A tyrosine on a strand of Arabidopsis thaliana chloroplastic biotin–protein ligase 1 (HCS1) marks this target site, meeting both a strand and a helix of the starting 94-residue minibinder. All structures and outcomes here are computed predictions, and binding has not been measured.

Target sequence: AMESDASCSLVLCGKSSVETEVAKGLKNKNSLKLPDNTKVSLILESEAKNLVKDDDNSFNLSLFMNSIITHRFGRFLIWSPRLSSTHDVVSHNFSELPVGSVCVTDIQFKGRGRTKNVWESPKGCLMYSFTLEMEDGRVVPLIQYVVSLAVTEAVKDVCDKKGLPYIDVKIKWPNDLYVNGLKVGGILCTSTYRSKKFNVSVGVGLNVDNGQPTTCLNAVLKGMAPESNLLKREEILGAFFHKFEKFFDLFMDQGFKSLEELYYRTWLHSEQRVIVEDKVEDQVVQNVVTIQGLTSSGYLLAVGDDNQMYELHPDGNSFDFFKGLVRRKI

Starting binder: STIKIRFKIEPMTFEFEFEETVSDPEELAEIFRMLFELAEMHGADELELEVTVSDPELAKEIAELLLKLLEEAGAKDVKVEITDGEVTVRARLF

Co-folded model of the target and the binder:
Amino acid sequence: AMESDASCSLVLCGKSSVETEVAKGLKNKNSLKLPDNTKVSLILESEAKNLVKDDDNSFNLSLFMNSIITHRFGRFLIWSPRLSSTHDVVSHNFSELPVGSVCVTDIQFKGRGRTKNVWESPKGCLMYSFTLEMEDGRVVPLIQYVVSLAVTEAVKDVCDKKGLPYIDVKIKWPNDLYVNGLKVGGILCTSTYRSKKFNVSVGVGLNVDNGQPTTCLNAVLKGMAPESNLLKREEILGAFFHKFEKFFDLFMDQGFKSLEELYYRTWLHSEQRVIVEDKVEDQVVQNVVTIQGLTSSGYLLAVGDDNQMYELHPDGNSFDFFKGLVRRKI
Amino acid sequence: STIKIRFKIEPMTFEFEFEETVSDPEELAEIFRMLFELAEMHGADELELEVTVSDPELAKEIAELLLKLLEEAGAKDVKVEITDGEVTVRARLF
């Protein structure tokens, strides 16, 4: 715990005076903690203005904050040029941060998957995590679909406003984003129940301007419109929170059904035909089913040629468009 | 008493963690039933339950309650460890 090589600087930025006072309070109390005894230094955005310009690809705090028009989400920002995990920042400090706070980094050297799986995000990738609260645990996992929708709609919105061609970002169940058959992003949601509320931490990675290891939005855009302005991480994140706040309000008021039509327009699985295996009298029988949408529990709803309805539980590694192995639940 | 429960919803790649301070057995049973309902509804493969009780006399009562609740839920591989006022219960539900 006394080693100097485990340290991290977090820059705190508020949209208004209310959030700025929160940032001052956090700094004065040195209230934020990271796992693994990492030493944390808190820096106010006002103290860091001269330090931000020495990296051309650094996240532009002013550009992002100027774009924020939300009432709750994205109004308090935590930034660091390098972090092990943006998700850990917001999840471990949930009670200390305003709900809706976002943590952004330029480089994440340990990504958090289902557990503590390690992956690296290259520079140019939009890496962020933010928080929300929910009370009904039965619908908490559906939030990842709301987030996915908000990402796709944010990209569409930014492209429309800049006069750019449509980038067809598709959603692969449950939490992956694809363009032209290549993954460009992913979403991770975790929840901690405390004081009769579900504290939800959402992590998002989106390949905006990184060239490797897959594709990115700007590479696709350059192939479609070589002379166009490119997408900026700050613009997408601002548009994300605008879309998400609206969708979240609809979701909380009316359920996911209020978003379904829009969601299925960008969903890879609409009318997808898959093969399911079933065991009948100790024999494996293959049936073809057509995916219809999501069940109320967030799994796949499908109909067979026999007009029977199936709930499909694909595992994460075996599901594809033509060879899915799924668990049937009627 | 502090209860920590973790479970993952594998195909949906969603992770729940429950952490609460619980002062009596009736509150523990209520939280357990809620968590089991969520795990079952969302198709969780595993549930890890860790309960820390500082009162040795209460620790035995809580261990017996947790074993009863886990048996009613159909738990497998249930292990209970009571050492110096701490109760650790681990189980797999699926």

Each trial is compared with the baseline, the best design so far. Replacements are always in the binder, and the contact partners named belong to the target.

Trial 1. What does p.Phe16Ile + p.Glu20Ile do to the binder's second strand? Phe16 touches Val140, Pro141, Ser191 and Phe198, while Glu20 grazes Tyr193, Arg194 and Ser195.

Result: The modelled interface improves, and both replacements enter the baseline. Ile16 keeps Ser191 and Phe198, Ile20 has no steady partner, and binder Glu19 gains a backbone hydrogen bond with Tyr193. Isoleucine's preference for strands may help the pairing, though neither replacement can be credited alone.

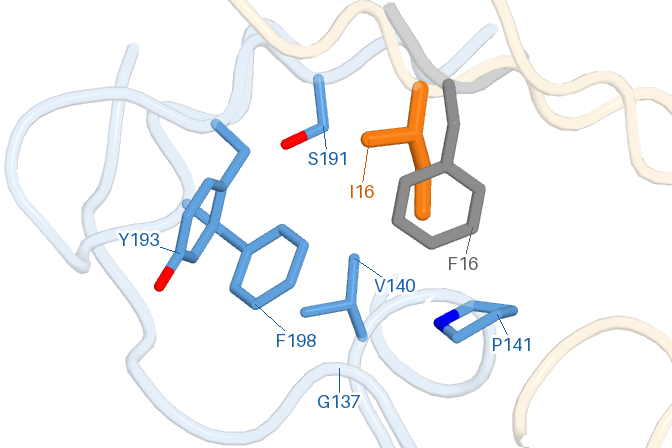
The replacement p.Phe16Ile (old side chain gray, new orange) is shown with target Val140, Pro141, Ser191 and Phe198 (blue). Dashes in these pictures mark polar contacts in a single prediction; only those that persist from model to model count as bonds in the text.

Trial 2. How does p.His42Arg fare? In the binder's first helix, His42 rests against Tyr299 and hydrogen-bonds to it.

Result: The design ranks far lower, and the model cannot place it reliably. Long, charged arginine may not fit where the compact ring sits.

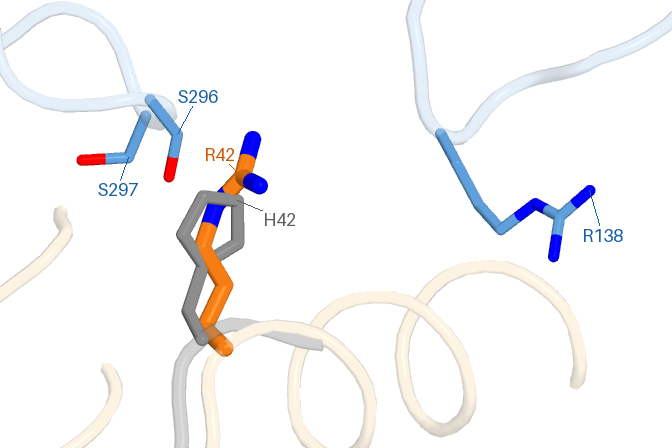
With the old binder overlaid on the new pose, p.His42Arg appears beside target Arg138, Ser296 and Ser297.

Trial 3. What follows from p.Ile20Glu + p.Leu38Phe? Ile20 lacks a steady partner, and Leu38, in the first helix, touches Gly137.

Result: By the model, binding is much less likely, with no dependable pose. Phenylalanine may crowd the target loop, but its effect cannot be separated from the return of Glu20.

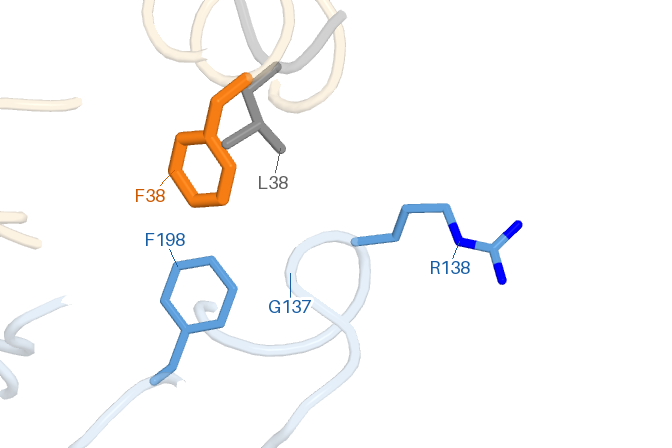
Target Gly137, Arg138 and Phe198 are drawn around p.Leu38Phe.

Trial 4. Where does p.Phe18Met + p.Ile20Glu rank? Strand residue Phe18 lies against Tyr193 and Phe198, whereas Ile20 makes no lasting contact.

Result: It ranks far lower, and its placement is uncertain. Lost aromatic packing is a plausible cause, though Glu20 may contribute.

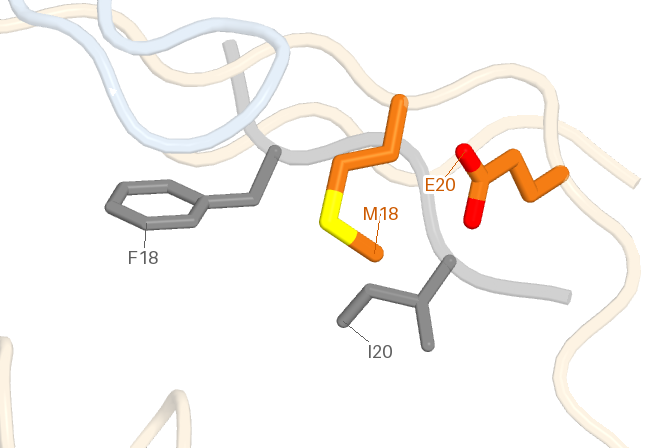
The old binder is laid onto the new pose for p.Phe18Met + p.Ile20Glu, with no target residue near enough to draw.

Trial 5. What happens with p.Phe18Leu + p.Met34Phe? Phe18 on the strand and Met34 on the first helix both meet Tyr193 and Phe198.

Result: The pair is predicted to be strongly deleterious, leaving no trustworthy pose. A ring on the helix perhaps cannot substitute for one on the strand.

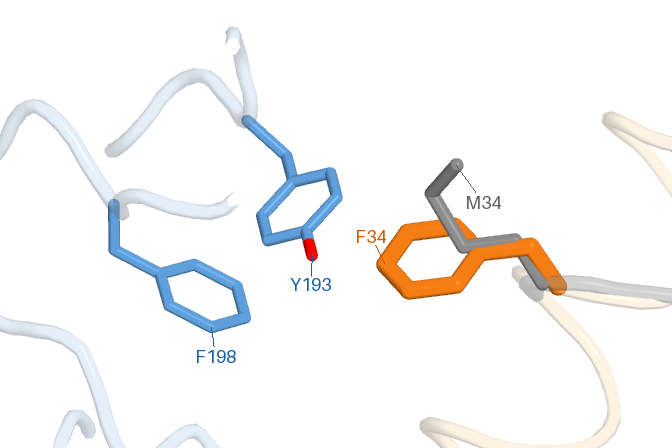
Target Tyr193 and Phe198 accompany p.Met34Phe, with the old binder superimposed on the new pose.

Trial 6. How does p.Thr13Leu + p.Met34Trp compare? Loop residue Thr13 hydrogen-bonds to Asn175, and Met34 touches Tyr193 and Phe198.

Result: This design is expected to be a much stronger binder and becomes the baseline. Leu13 trades the hydrogen bond for contact with Pro174, Trp34 keeps both aromatic partners, and binder Phe14 adds Ile143 and Thr190. Better nonpolar packing at either replaced position could explain the gain.

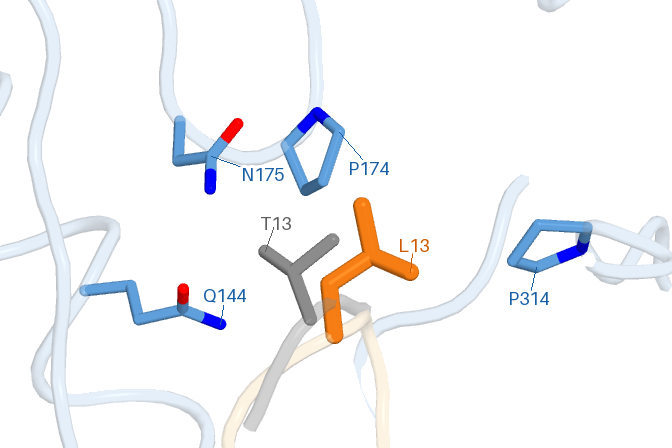
The close-up shows p.Thr13Leu with target Gln144, Pro174, Asn175 and Pro314.

Trial 7. What is the effect of p.Met41Lys? Helix residue Met41 leans on Arg138.

Result: Binding becomes far less likely, by the model, which finds no convincing arrangement. Lysine's positive charge probably repels the target arginine.

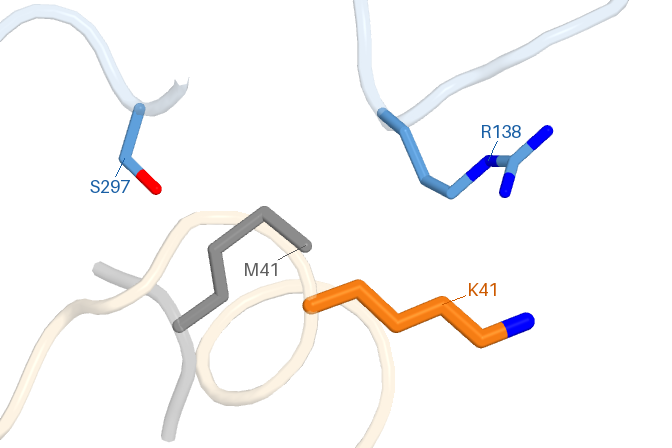
Target Arg138 and Ser297 are shown with p.Met41Lys.

Trial 8. What comes of p.Leu13Thr + p.Leu38Val? Leu13 contacts Pro174, and Leu38 contacts Gly137 and Arg138.

Result: The variant ranks far below the baseline, without a reliable pose. Threonine gives up nonpolar surface and valine may fall short of the target loop. Earlier baselines dock with Thr13, which casts suspicion on Val38 without isolating it.

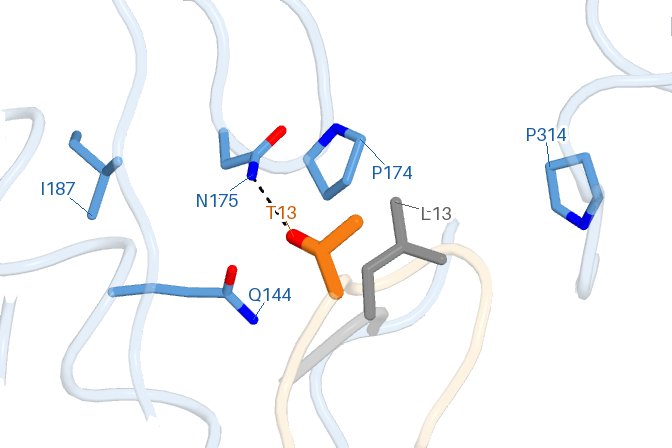
Here p.Leu13Thr appears with target Gln144, Pro174 and Asn175.

Trial 9. How does the design respond to p.Phe14Gln? From the binder's loop, Phe14 reaches Val140, Pro141, Ile143, Cys189, Thr190 and Ser191.

Result: The replacement is predicted to be highly deleterious, and docking becomes uncertain. Burying a polar amide in this largely nonpolar pocket is probably costly.

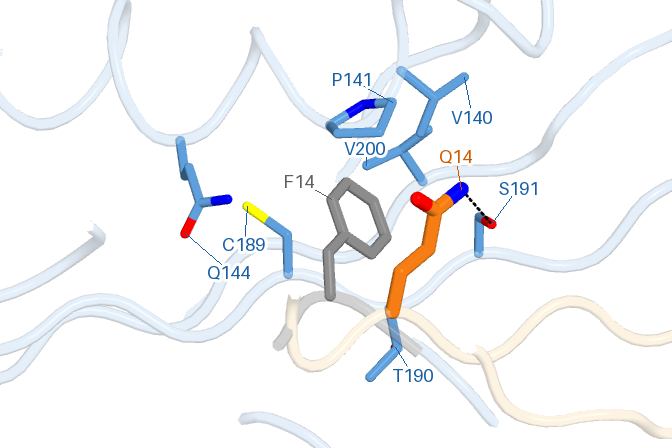
Target Val140, Pro141, Cys189 and Val200 surround p.Phe14Gln.

Trial 10. What does p.Phe94Asp change? Phe94, the binder's C-terminal residue, only brushes Arg328.

Result: A much weaker binder is expected, with no well-defined placement. So faint a contact does not explain the drop.

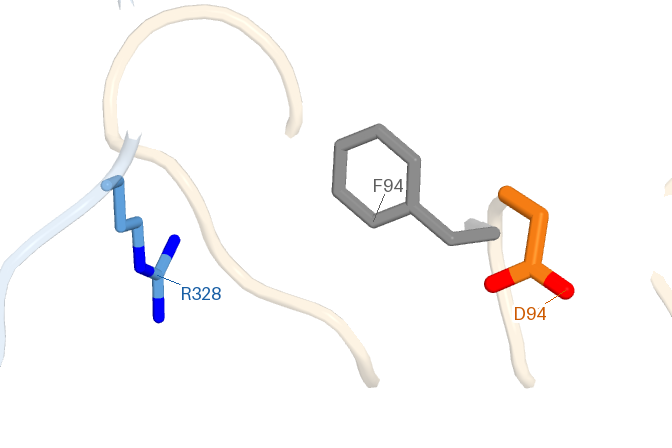
The view shows p.Phe94Asp and target Arg328.

Trial 11. How does p.Phe14Met fare? Phe14 sits between the target helix, at Val140, Pro141 and Ile143, and the target strand, from Cys189 to Ser191.

Result: The design ranks higher and becomes the baseline. Met14 gives up Pro141 and Ser191 but reaches Gln144 and Val200, suggesting that a flexible nonpolar chain fits the pocket better. Elsewhere, binder Met41 gains Ser297, and target Arg328 forms a hydrogen bond to the binder's Gly43 backbone and a salt bridge with its Asp45.

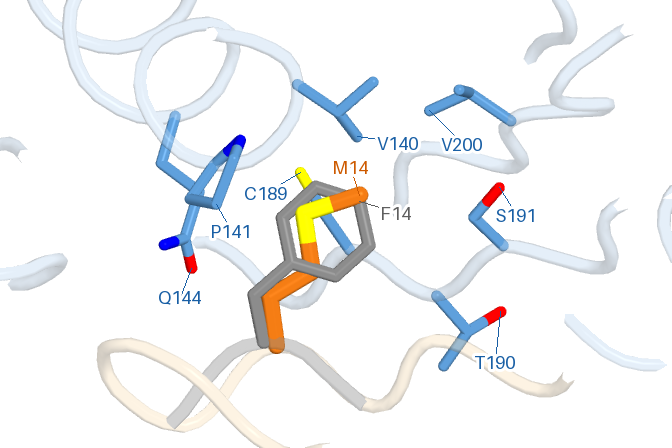
Target Val140, Gln144, Cys189 and Val200 surround p.Phe14Met.

Trial 12. What follows from p.Glu17Tyr + p.Asp45Gln? Strand residue Glu17 pairs backbone to backbone with Ser191 and Tyr193, and loop residue Asp45 forms the salt bridge with Arg328.

Result: The pair is predicted to be roughly neutral, so the baseline stays. Tyr17 keeps the backbone bonds, while Gln45 loses the bridge and merely skims Asp315. Target Arg328 bonds to the binder's backbone at Glu40 instead of Gly43. The bridge thus seems dispensable, unless Tyr17 compensates.

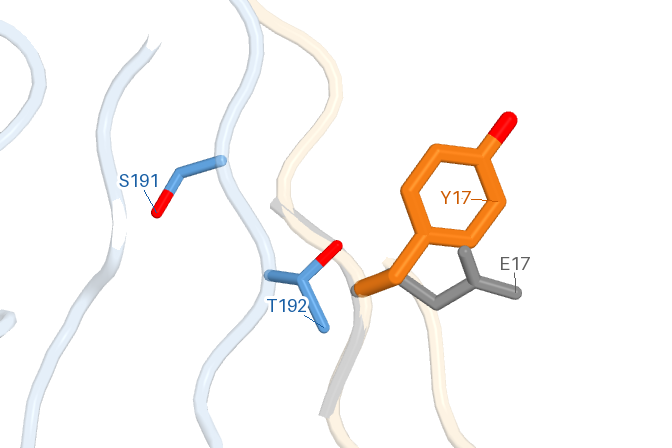
Target Ser191 and Thr192 are drawn beside p.Glu17Tyr.

Trial 13. Where does p.Met14His + p.Glu15Leu rank? Met14 occupies the pocket lined by Val140, Ile143 and Val200, and neighboring Glu15 shares a backbone hydrogen bond with Ser191.

Result: It ranks far lower and cannot be placed with confidence. Polar histidine may suit the pocket as poorly as glutamine, although Leu15 could share the blame.

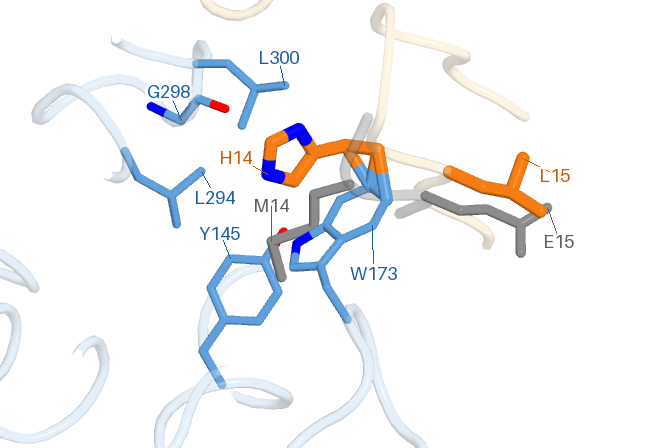
With the old binder overlaid on the new pose, p.Met14His + p.Glu15Leu appears with target Tyr145, Trp173 and Gly298.

Trial 14. What happens with p.Met12Ser + p.Ala44Tyr, both in loops? Met12 nestles against Pro141, Tyr145, Gly298 and Tyr299, with backbone hydrogen bonds to Gln144 and Tyr299. Ala44 hardly reaches Arg328.

Result: The modelled interface deteriorates sharply. Ser12 instead meets Arg114 and Pro314, and Tyr44 finds no steady partner. Binder Leu13 picks up Pro141 and Gln144, Met14 loses Ile143 and Gln144, and binder Lys8 nears the like charge of target Lys116. Losing the methionine anchor may let the loop slip, though Tyr44 is not tested separately.

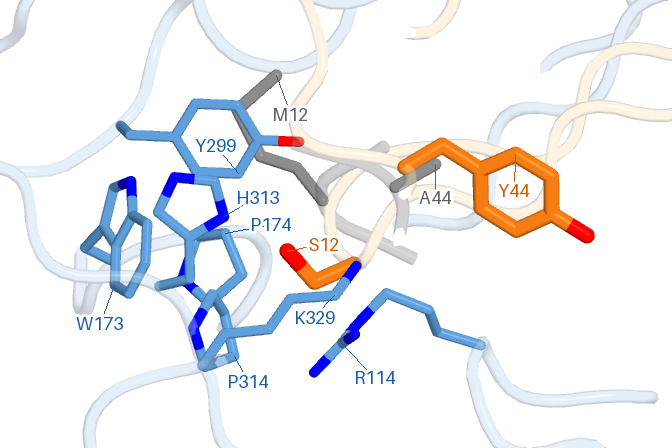
Target Arg114, Trp173, Tyr299 and Pro314 are shown with p.Met12Ser + p.Ala44Tyr.

The best design overall comes from trial 11 and carries p.Thr13Leu + p.Phe14Met + p.Phe16Ile + p.Glu20Ile + p.Met34Trp. It ranks far higher than the start, with a confidently predicted interface.

Final binder: STIKIRFKIEPMLMEIEFEITVSDPEELAEIFRWLFELAEMHGADELELEVTVSDPELAKEIAELLLKLLEEAGAKDVKVEITDGEVTVRARLF

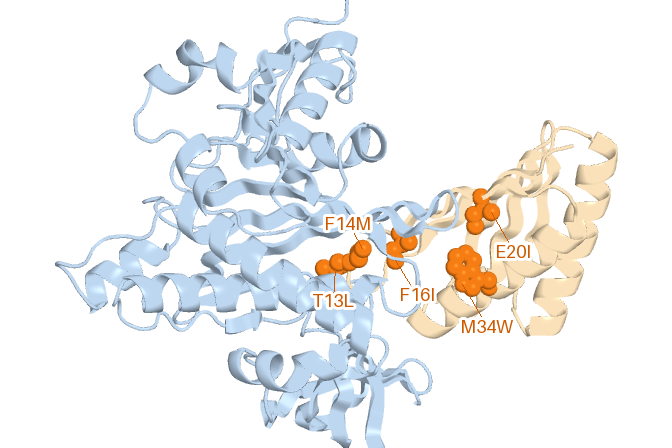
The whole final complex shows the target in pale blue and the binder in pale orange, with side chains that differ from the start as orange spheres.

The predictions favor a binder with a nonpolar loop: Met12 against Pro141, Tyr145 and Tyr299, Leu13 against Phe321 in the final model, and Met14 reaching toward Val200. At position 14, methionine outranks phenylalanine, and polar side chains are best avoided. Binder residues 15, 17 and 19 pair through their backbones with Ser191 and Tyr193, and position 17 appears tolerant of a different side chain.

Around target Tyr193 and Phe198, the favored binder offers hydrophobic Ile16 and Ile20 and aromatic Phe18 and Trp34. Its helix keeps Leu38, Met41 and His42 beside target Arg138, where added positive charge is disfavored. Designs that shrink Met12, remove the Phe18 ring or resize Leu38 rank far lower, although each carries a second replacement. The predictions also favor phenylalanine over aspartate at position 94, for reasons the contacts do not reveal.